# Design review of a nanobody against a halobacterial ArsR family regulator

The target is an ArsR family transcriptional regulator from Halobacteria.

Target sequence: MNGRQSKRADEPTPRDHGHDGQPELADISTETVCDLLGDRYARRLLTLLVERPRTGRELIEETDMSRPTVYRRLGRLRTSGLVRTETELDTDGHHRNRFYATVNGCDFAVGDTGIETRVRPSDDDRSGRGGSITSGHDE

Starting nanobody: QVQLVESGGGLVQPGGRLRLSCAASGFTFSDAIMQWYRQSPGTERELVAAIDPSGTYTDYGDSVKGRFTISRDNAKTTVYLEMNSLKPEDTATYYCSARYGLLRYWGRGTQVTVSS

Computed backbone of the complex, before any changes:
Amino acid sequence: MNGRQSKRADEPTPRDHGHDGQPELADISTETVCDLLGDRYARRLLTLLVERPRTGRELIEETDMSRPTVYRRLGRLRTSGLVRTETELDTDGHHRNRFYATVNGCDFAVGDTGIETRVRPSDDDRSGRGGSITSGHDE
Amino acid sequence: QVQLVESGGGLVQPGGRLRLSCAASGFTFSDAIMQWYRQSPGTERELVAAIDPSGTYTDYGDSVKGRFTISRDNAKTTVYLEMNSLKPEDTATYYCSARYGLLRYWGRGTQVTVSS
Repeated sequence: MNGRQSKRADEPTPRDHGHDGQPELADISTETVCDLLGDRYARRLLTLLVERPRTGRELIEETDMSRPTVYRRLGRLRTSGLVRTETELDTDGHHRNRFYATVNGCDFAVGDTGIETRVRPSDDDRSGRGGSITSGHDE
Repeated sequence: QVQLVESGGGLVQPGGRLRLSCAASGFTFSDAIMQWYRQSPGTERELVAAIDPSGTYTDYGDSVKGRFTISRDNAKTTVYLEMNSLKPEDTATYYCSARYGLLRYWGRGTQVTVSS
């Protein structure tokens, strides 16, 4: 019975509500990154999504994983923040989800304080906000 | 613009119950991890509860397990916190938080006061 997964919430001191409405980067713990990249199914799905966005159907077809296996791993990847989705309408008016990697790489360093990880955000991953940061009146 | 608006806080007696709501807009809600945090004066914010995009995984702080329940309604883009058996130590400002991709957003908070 494994109904809960305790992720150590990033306990940042939330001292940067300083700009109204501005988001902050969420840390992904090293443990989470290592656990996901150590799972061969999650790793395969992430590899395909880094190459290009895909629907769940495409992921099932391209990996020969069962549908439950694919969606279980996508769930873990989404929860970690390494994958996000966008819902779209196809030409028949049916909804489908397209999955996106939020990163294009990850760096690991093993040092005297342990393992540190750093993800590299994808250029296309703008948090879904889409808005411009207005600094643009200096022309 | 992302907005997270909490409601449902107030004054309640020990042993009472409250239900908090957080209405979200400006992002793909069904893709976000939704969380409740709380903070008392002079302390750091602490995680109260979290729920993944599908509702498959939930997590709770040790002090609220069995008393609080997080849930979400993706059609209404709203996350809830059902709080039962409230105790004076639950007194805090409760904050809704959303993690969407690599970014985290915060609401302004709602006050919960448990006082005899």

All structures and binding changes here are computed from predicted interfaces, not measured.

## CDR contacts along the target's helix and strand

The first trial changes aspartate 31 to glutamate in CDR1 (numbered sequentially along the nanobody). The aspartate forms a salt bridge with target Arg78, rests against Arg84 and Thr85, and hydrogen bonds to the side chain and backbone of Thr85. The variant is predicted to bind more weakly, so the starting design remains the template for further edits. No reliable pose emerges. Since the charge is unchanged, the extra length probably fits this site poorly.

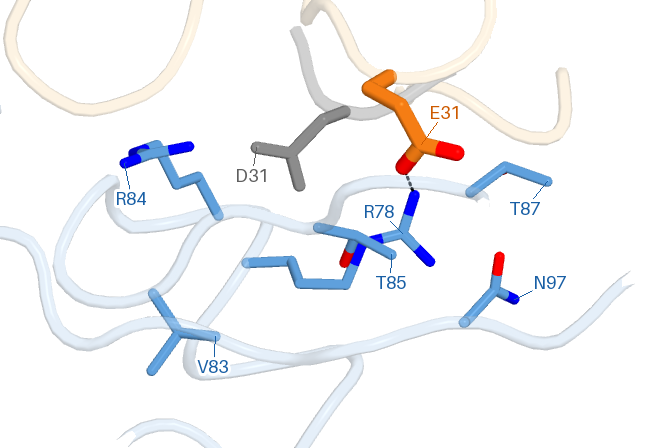
Aspartate 31 to glutamate, with the old side chain gray, the new one orange, and target residues including Arg78, Arg84 and Thr85 blue. In every panel, a dashed line is a polar contact in that particular model; some don't hold up in repeat predictions, and the text doesn't count them.

The next trial pairs tyrosine 57 to glutamine in CDR2 with glycine 101 to leucine in CDR3. The tyrosine grazes target Gln5, and the glycine grazes Gly81 and Thr102. The pair ranks lower and cannot be placed with confidence. Leucine may crowd the loop, but either edit could be responsible.

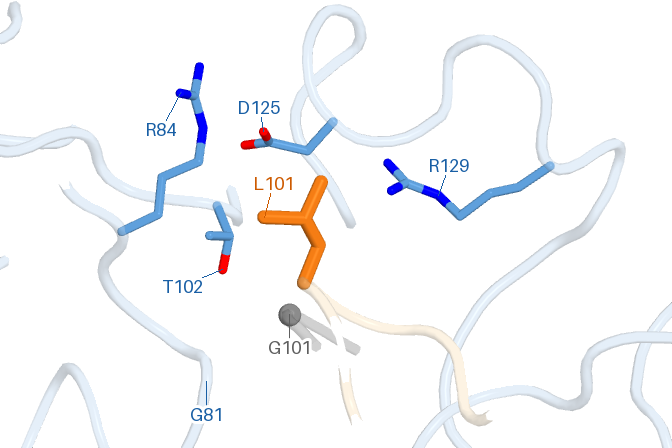
Glycine 101 to leucine, near target Gly81, Arg84 and Thr102.

Arginine 99 to histidine replaces a CDR3 residue that forms a salt bridge with target Asp10, lies against Ala26 and hydrogen bonds to the backbones of Asp27 and Ser80. The edit is expected to hurt. Its pose is uncertain, but histidine, shorter and mostly neutral, is unlikely to span the same partners.

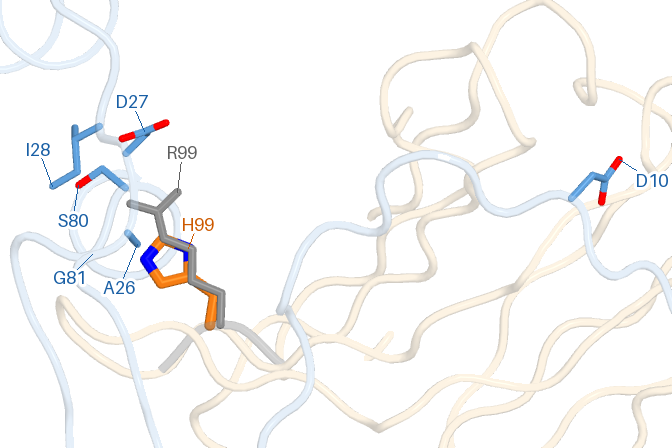
Arginine 99 to histidine, with target Asp10, Ala26, Asp27 and Ser80.

Threonine 28 to tyrosine in CDR1 comes with serine 54 to tryptophan in CDR2. The threonine only brushes target Thr85, and the serine has no stable partner. This design is predicted to bind more tightly and becomes the template. Tyr28 lies against target Thr85 and Thr87 and hydrogen bonds to Thr87 and Asn97, while Trp54 covers Gly75 in the helix. The pose shifts, and binder Ser30 loses its backbone hydrogen bond to target Arg78. The rings plausibly reach surface that the small residues cannot, though their separate contributions are unknown.

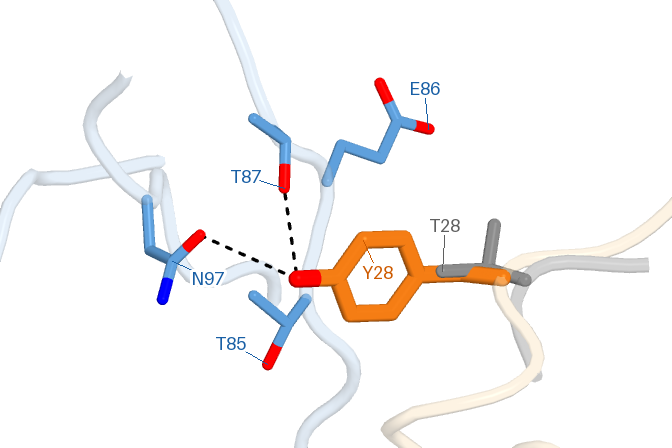
Threonine 28 to tyrosine, beside target Thr85, Thr87 and Asn97.

One trial combines tyrosine 28 to threonine, tryptophan 54 to aspartate and arginine 99 to leucine. The two rings hold the contacts just described, and the arginine still meets target Ala26, Asp27 and Ser80. The combination ranks far lower, with no dependable pose. Removing both rings along with the arginine's hydrogen bond donors probably weakens several patches at once.

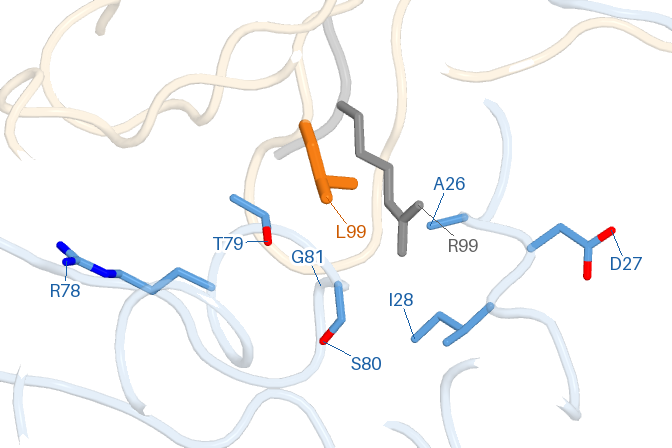
Arginine 99 to leucine, near target Ala26, Asp27 and Ser80.

## Around target Arg84

Aspartate 31 to glutamate is now tried with tyrosine 100 to arginine and arginine 104 to phenylalanine. In the template, Asp31 engages target Arg78, Arg84 and Thr85, Tyr100 leans on Arg84, and Arg104 pairs backbone to backbone with Glu24. Predicted binding is much worse, and the pose is unresolved. The glutamate is already unfavorable alone, and a positive charge facing target Arg84 may add repulsion.

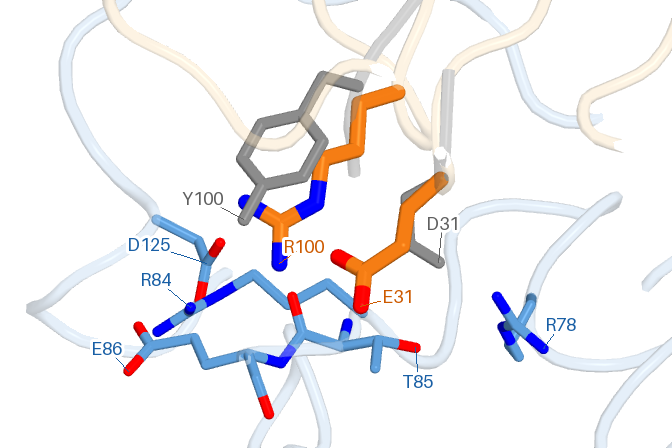
Aspartate 31 to glutamate and tyrosine 100 to arginine, laid onto the template's pose near target Arg78, Arg84 and Thr85.

Aspartate 31 to tryptophan exchanges the same partner of target Arg78, Arg84 and Thr85 for a large ring. It ranks lower and yields no trustworthy placement. Taken with the glutamate result, this suggests that the site prefers a short polar side chain.

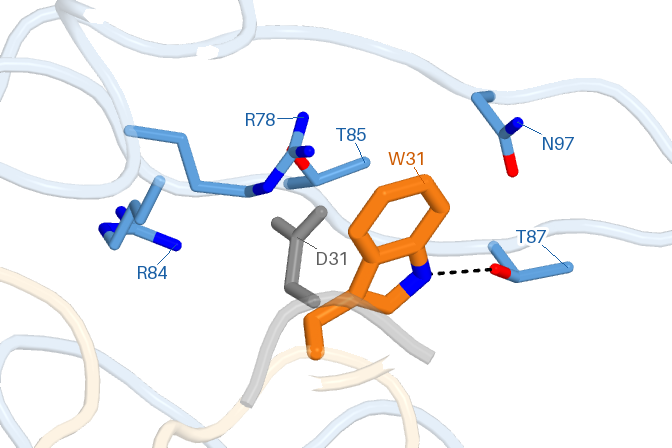
Aspartate 31 to tryptophan, among target Arg78, Arg84, Thr85 and Thr87.

Proline 53 to serine accompanies tyrosine 100 to glutamine. The proline, in CDR2, skims target Thr79, while the tyrosine rests on Arg84. Together the edits are expected to hurt. In a shifted pose, Ser53 hydrogen bonds to target Arg78, Trp54 reaches Tyr71 and Phe99, and framework Arg108 meets His19. However, Gln100 has no lasting contact, and binder Leu103 leaves target Ser127. Losing the ring against Arg84 may outweigh the gains.

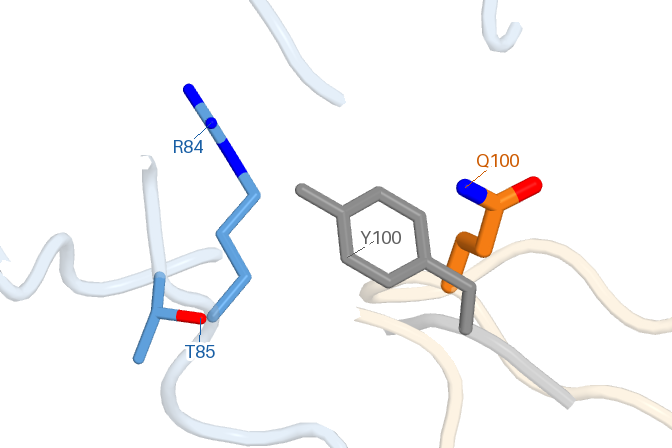
Tyrosine 100 to glutamine, with target Arg84 and Thr85.

Tyrosine 100 to phenylalanine removes only the hydroxyl from the ring lying on target Arg84. The variant is predicted to bind far more weakly and has no convincing pose. The template's packing contact does not explain so large a drop, although the result suggests that this ring needs a polar group.

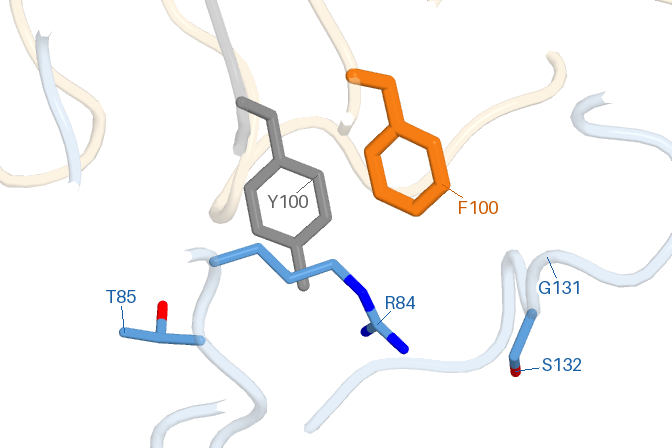
Tyrosine 100 to phenylalanine, near target Arg84, Thr85, Gly131 and Ser132.

## CDR3 and the target's N-terminal loop

Leucine 102 to valine alters a residue that nestles among target Ile28, Thr102, Val103 and Pro121 and shares a backbone hydrogen bond with Ala26. The design ranks far lower. Its contacts cannot be assigned, but a shorter side chain that branches next to the backbone probably fills this largely nonpolar site poorly.

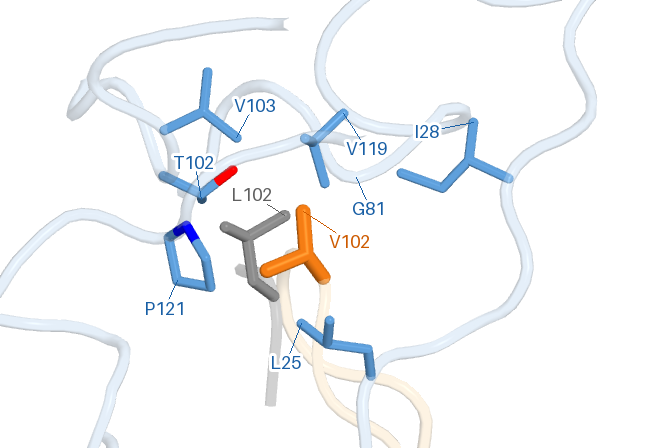
Leucine 102 to valine, among target Ile28, Thr102, Val103 and Pro121.

Leucine 102 to methionine offers those same target residues a longer, unbranched side chain. It is predicted to bind worse, again without a settled pose. Both replacements are hydrophobic, so leucine's particular shape seems to matter.

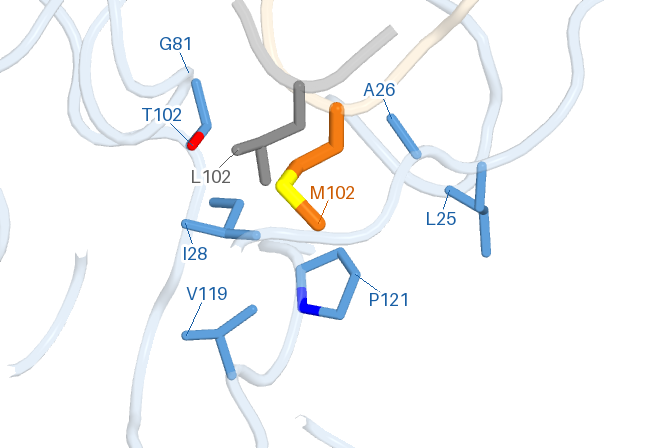
Leucine 102 to methionine, with target Ala26, Ile28, Thr102 and Pro121.

Tyrosine 105 to valine replaces the CDR3 ring that sits on target Pro23. This is expected to hurt greatly, and the binding geometry is left uncertain. Aromatic faces stack well on proline, and valine probably cannot supply an equivalent surface.

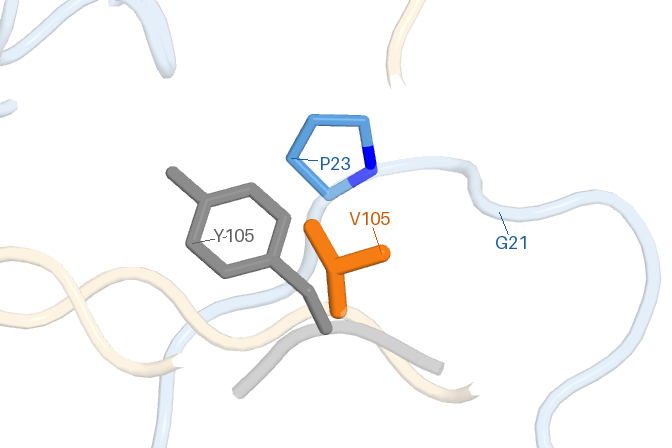
Tyrosine 105 to valine, beside target Gly21 and Pro23.

## The target's helix and C-terminal tail

Isoleucine 33 to valine trims a CDR1 residue in marginal contact with target Thr79. The variant ranks higher and is carried forward as the template. Val33 settles against target Arg78 and Thr79 as the pose shifts. The target's tail also meets CDR1: binder Phe27 contacts Ile133, and Tyr28 hydrogen bonds to the backbones of Ile133 and Gly136.

In exchange, Tyr28 leaves target Thr85, and Asp31 loses its salt bridge to Arg78 and its bond to the Thr85 backbone. The smaller side chain may allow closer seating on the helix, and that salt bridge appears dispensable.

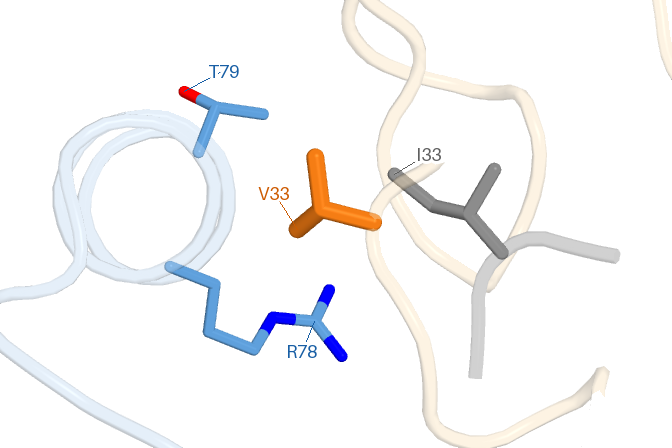
Isoleucine 33 to valine, next to target Arg78 and Thr79.

Tyrosine 28 to threonine, valine 33 to isoleucine and tryptophan 54 to aspartate are tried together. The tyrosine now contacts target Ile133, Gly136 and His137, the valine Arg78 and Thr79, and the tryptophan Tyr71, Arg78, Asn97 and Phe99. The result is predicted to bind much more weakly, with no clear pose. It undoes the favorable valine edit and removes both rings, probably costing contact with helix, strand and tail.

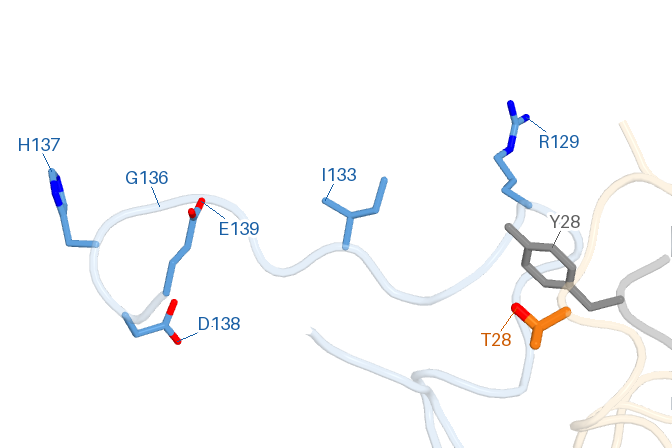
Tyrosine 28 to threonine, near target Ile133, Gly136 and His137.

Another trial joins serine 30 to threonine, glycine 55 to aspartate and tyrosine 100 to histidine. Neither the serine nor the glycine has a steady partner, while the tyrosine lies against target Arg84 and Ile133 and now hydrogen bonds to Arg84. The set is expected to help, and all three edits enter the template.

His100 keeps both packing partners and hydrogen bonds to the backbones of target Thr85 and Gly131. The Thr30 backbone bonds to target Arg78, and Asp55 has no persistent contact. As the pose moves, binder Tyr28 trades some tail contacts for target Thr87, and Asp31 gains Glu86 and the Thr87 backbone. Histidine fits the idea of a polar ring at position 100, but this trial does not isolate it.

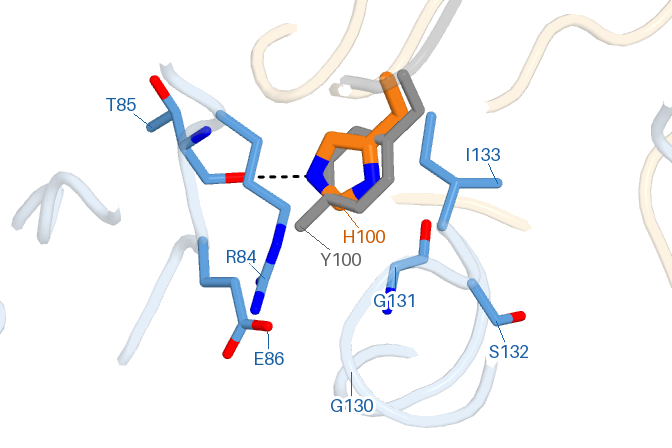
Tyrosine 100 to histidine, with target Arg84, Thr85, Gly131 and Ile133.

## Along the target from Gly75 to Arg84

Glycine 101 to phenylalanine adds a ring where CDR3 lightly touches target Gly81, Val83, Arg84 and Thr102. The design ranks far lower and finds no reliable placement. As with the earlier leucine, there may be too little room, or the loop may need glycine's backbone freedom.

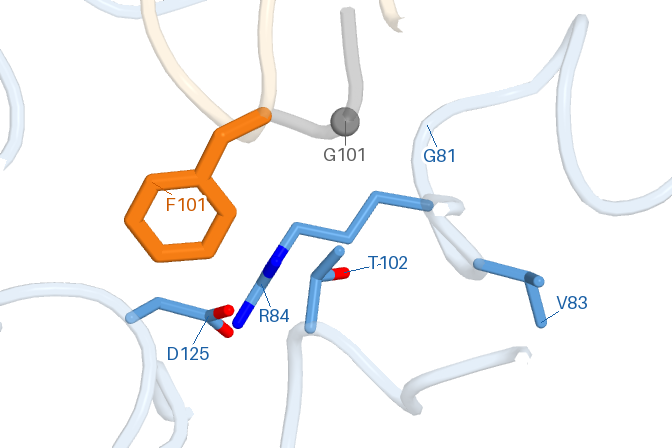
Glycine 101 to phenylalanine, near target Gly81, Val83, Arg84 and Thr102.

Alanine 32 to glycine removes a methyl group from a CDR1 residue that just reaches target Arg78 and Ile133. Binding is predicted to be tighter, making this the new template. Gly32 only brushes target Ile133, but binder Thr56 now meets Tyr71, and Arg99 gains packing and a hydrogen bond to the backbone of Ala26. The glycine's own contacts do not explain the gain; it may let neighboring loops settle.

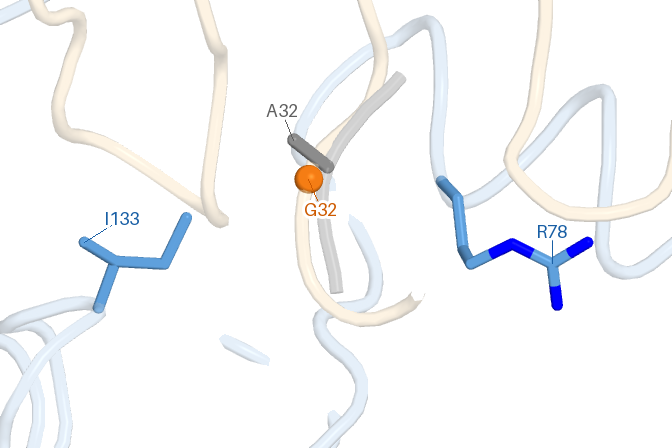
Alanine 32 to glycine, with target Arg78 and Ile133.

Tyrosine 57 to glycine removes a CDR2 side chain that now lies across target Gly75, Arg76 and Thr79. The variant is predicted to bind worse, and the template keeps its tyrosine. Gly57 holds no steady contact, binder Asp52 loses target Gly75, and Thr56 loses its packing and hydrogen bond with Tyr71. The ring probably both covers the helix and steadies CDR2.

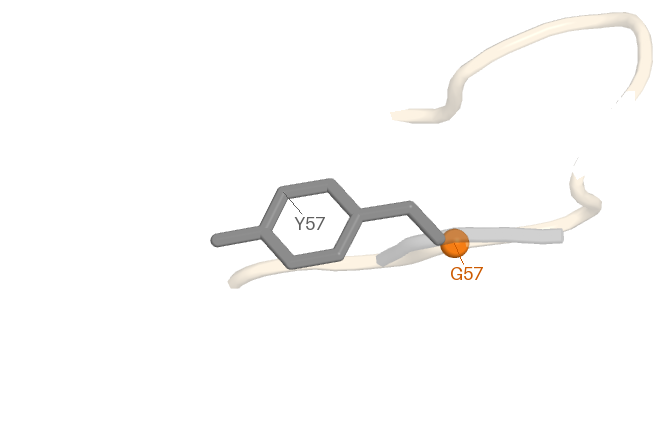
Tyrosine 57 to glycine, with the old binder laid onto the new pose.

## The interface as a whole

The best design ranks far higher than the start and has a confidently predicted interface. It carries threonine 28 to tyrosine, serine 30 to threonine, alanine 32 to glycine, isoleucine 33 to valine, serine 54 to tryptophan, glycine 55 to aspartate and tyrosine 100 to histidine.

Final nanobody: QVQLVESGGGLVQPGGRLRLSCAASGFYFTDGVMQWYRQSPGTERELVAAIDPWDTYTDYGDSVKGRFTISRDNAKTTVYLEMNSLKPEDTATYYCSARHGLLRYWGRGTQVTVSS

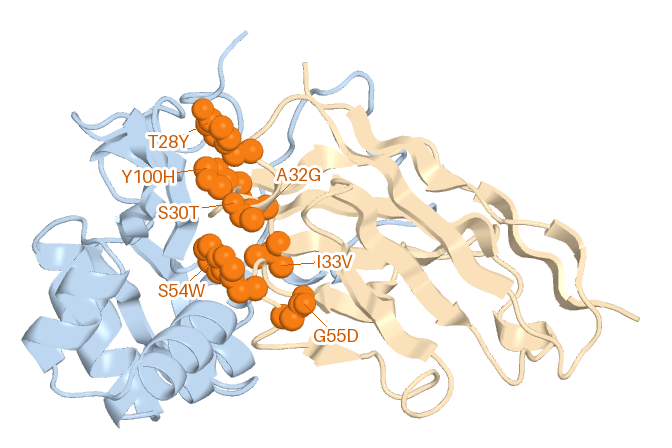
The whole final complex, with the target pale blue, the binder pale orange and side chains that differ from the start as orange spheres.

The predictions favor a CDR3 that follows the target's N-terminal loop, with binder residues 102 and 104 pairing with its backbone. They favor arginine at 99 to reach target backbone groups, a ring capable of hydrogen bonding at 100, glycine at 101, leucine at 102 and tyrosine at 105 over target Pro23. Binder Leu103 and framework Arg45, Trp106 and Arg108 also contact that loop, but their alternatives are untested.

In CDR1, the predictions favor compact residues: aspartate at 31, glycine at 32 and valine at 33. Around them they favor aromatic side chains, with Tyr28 against target Thr87 and His137, and Trp54 and Tyr57 along the helix, where binder Asp52 now forms a salt bridge with target Arg78. Support for Tyr28 and Trp54 is joint, as it is for Thr30, Asp55 and His100. Contacts with the target's tail vary between poses and are a less certain basis for design.

The predictions disfavor a longer side chain at binder position 31, bulk at 101, histidine at 99 and loss of the rings at 57 or 105. Even conservative edits, such as phenylalanine at 100 or valine or methionine at 102, are expected to weaken binding.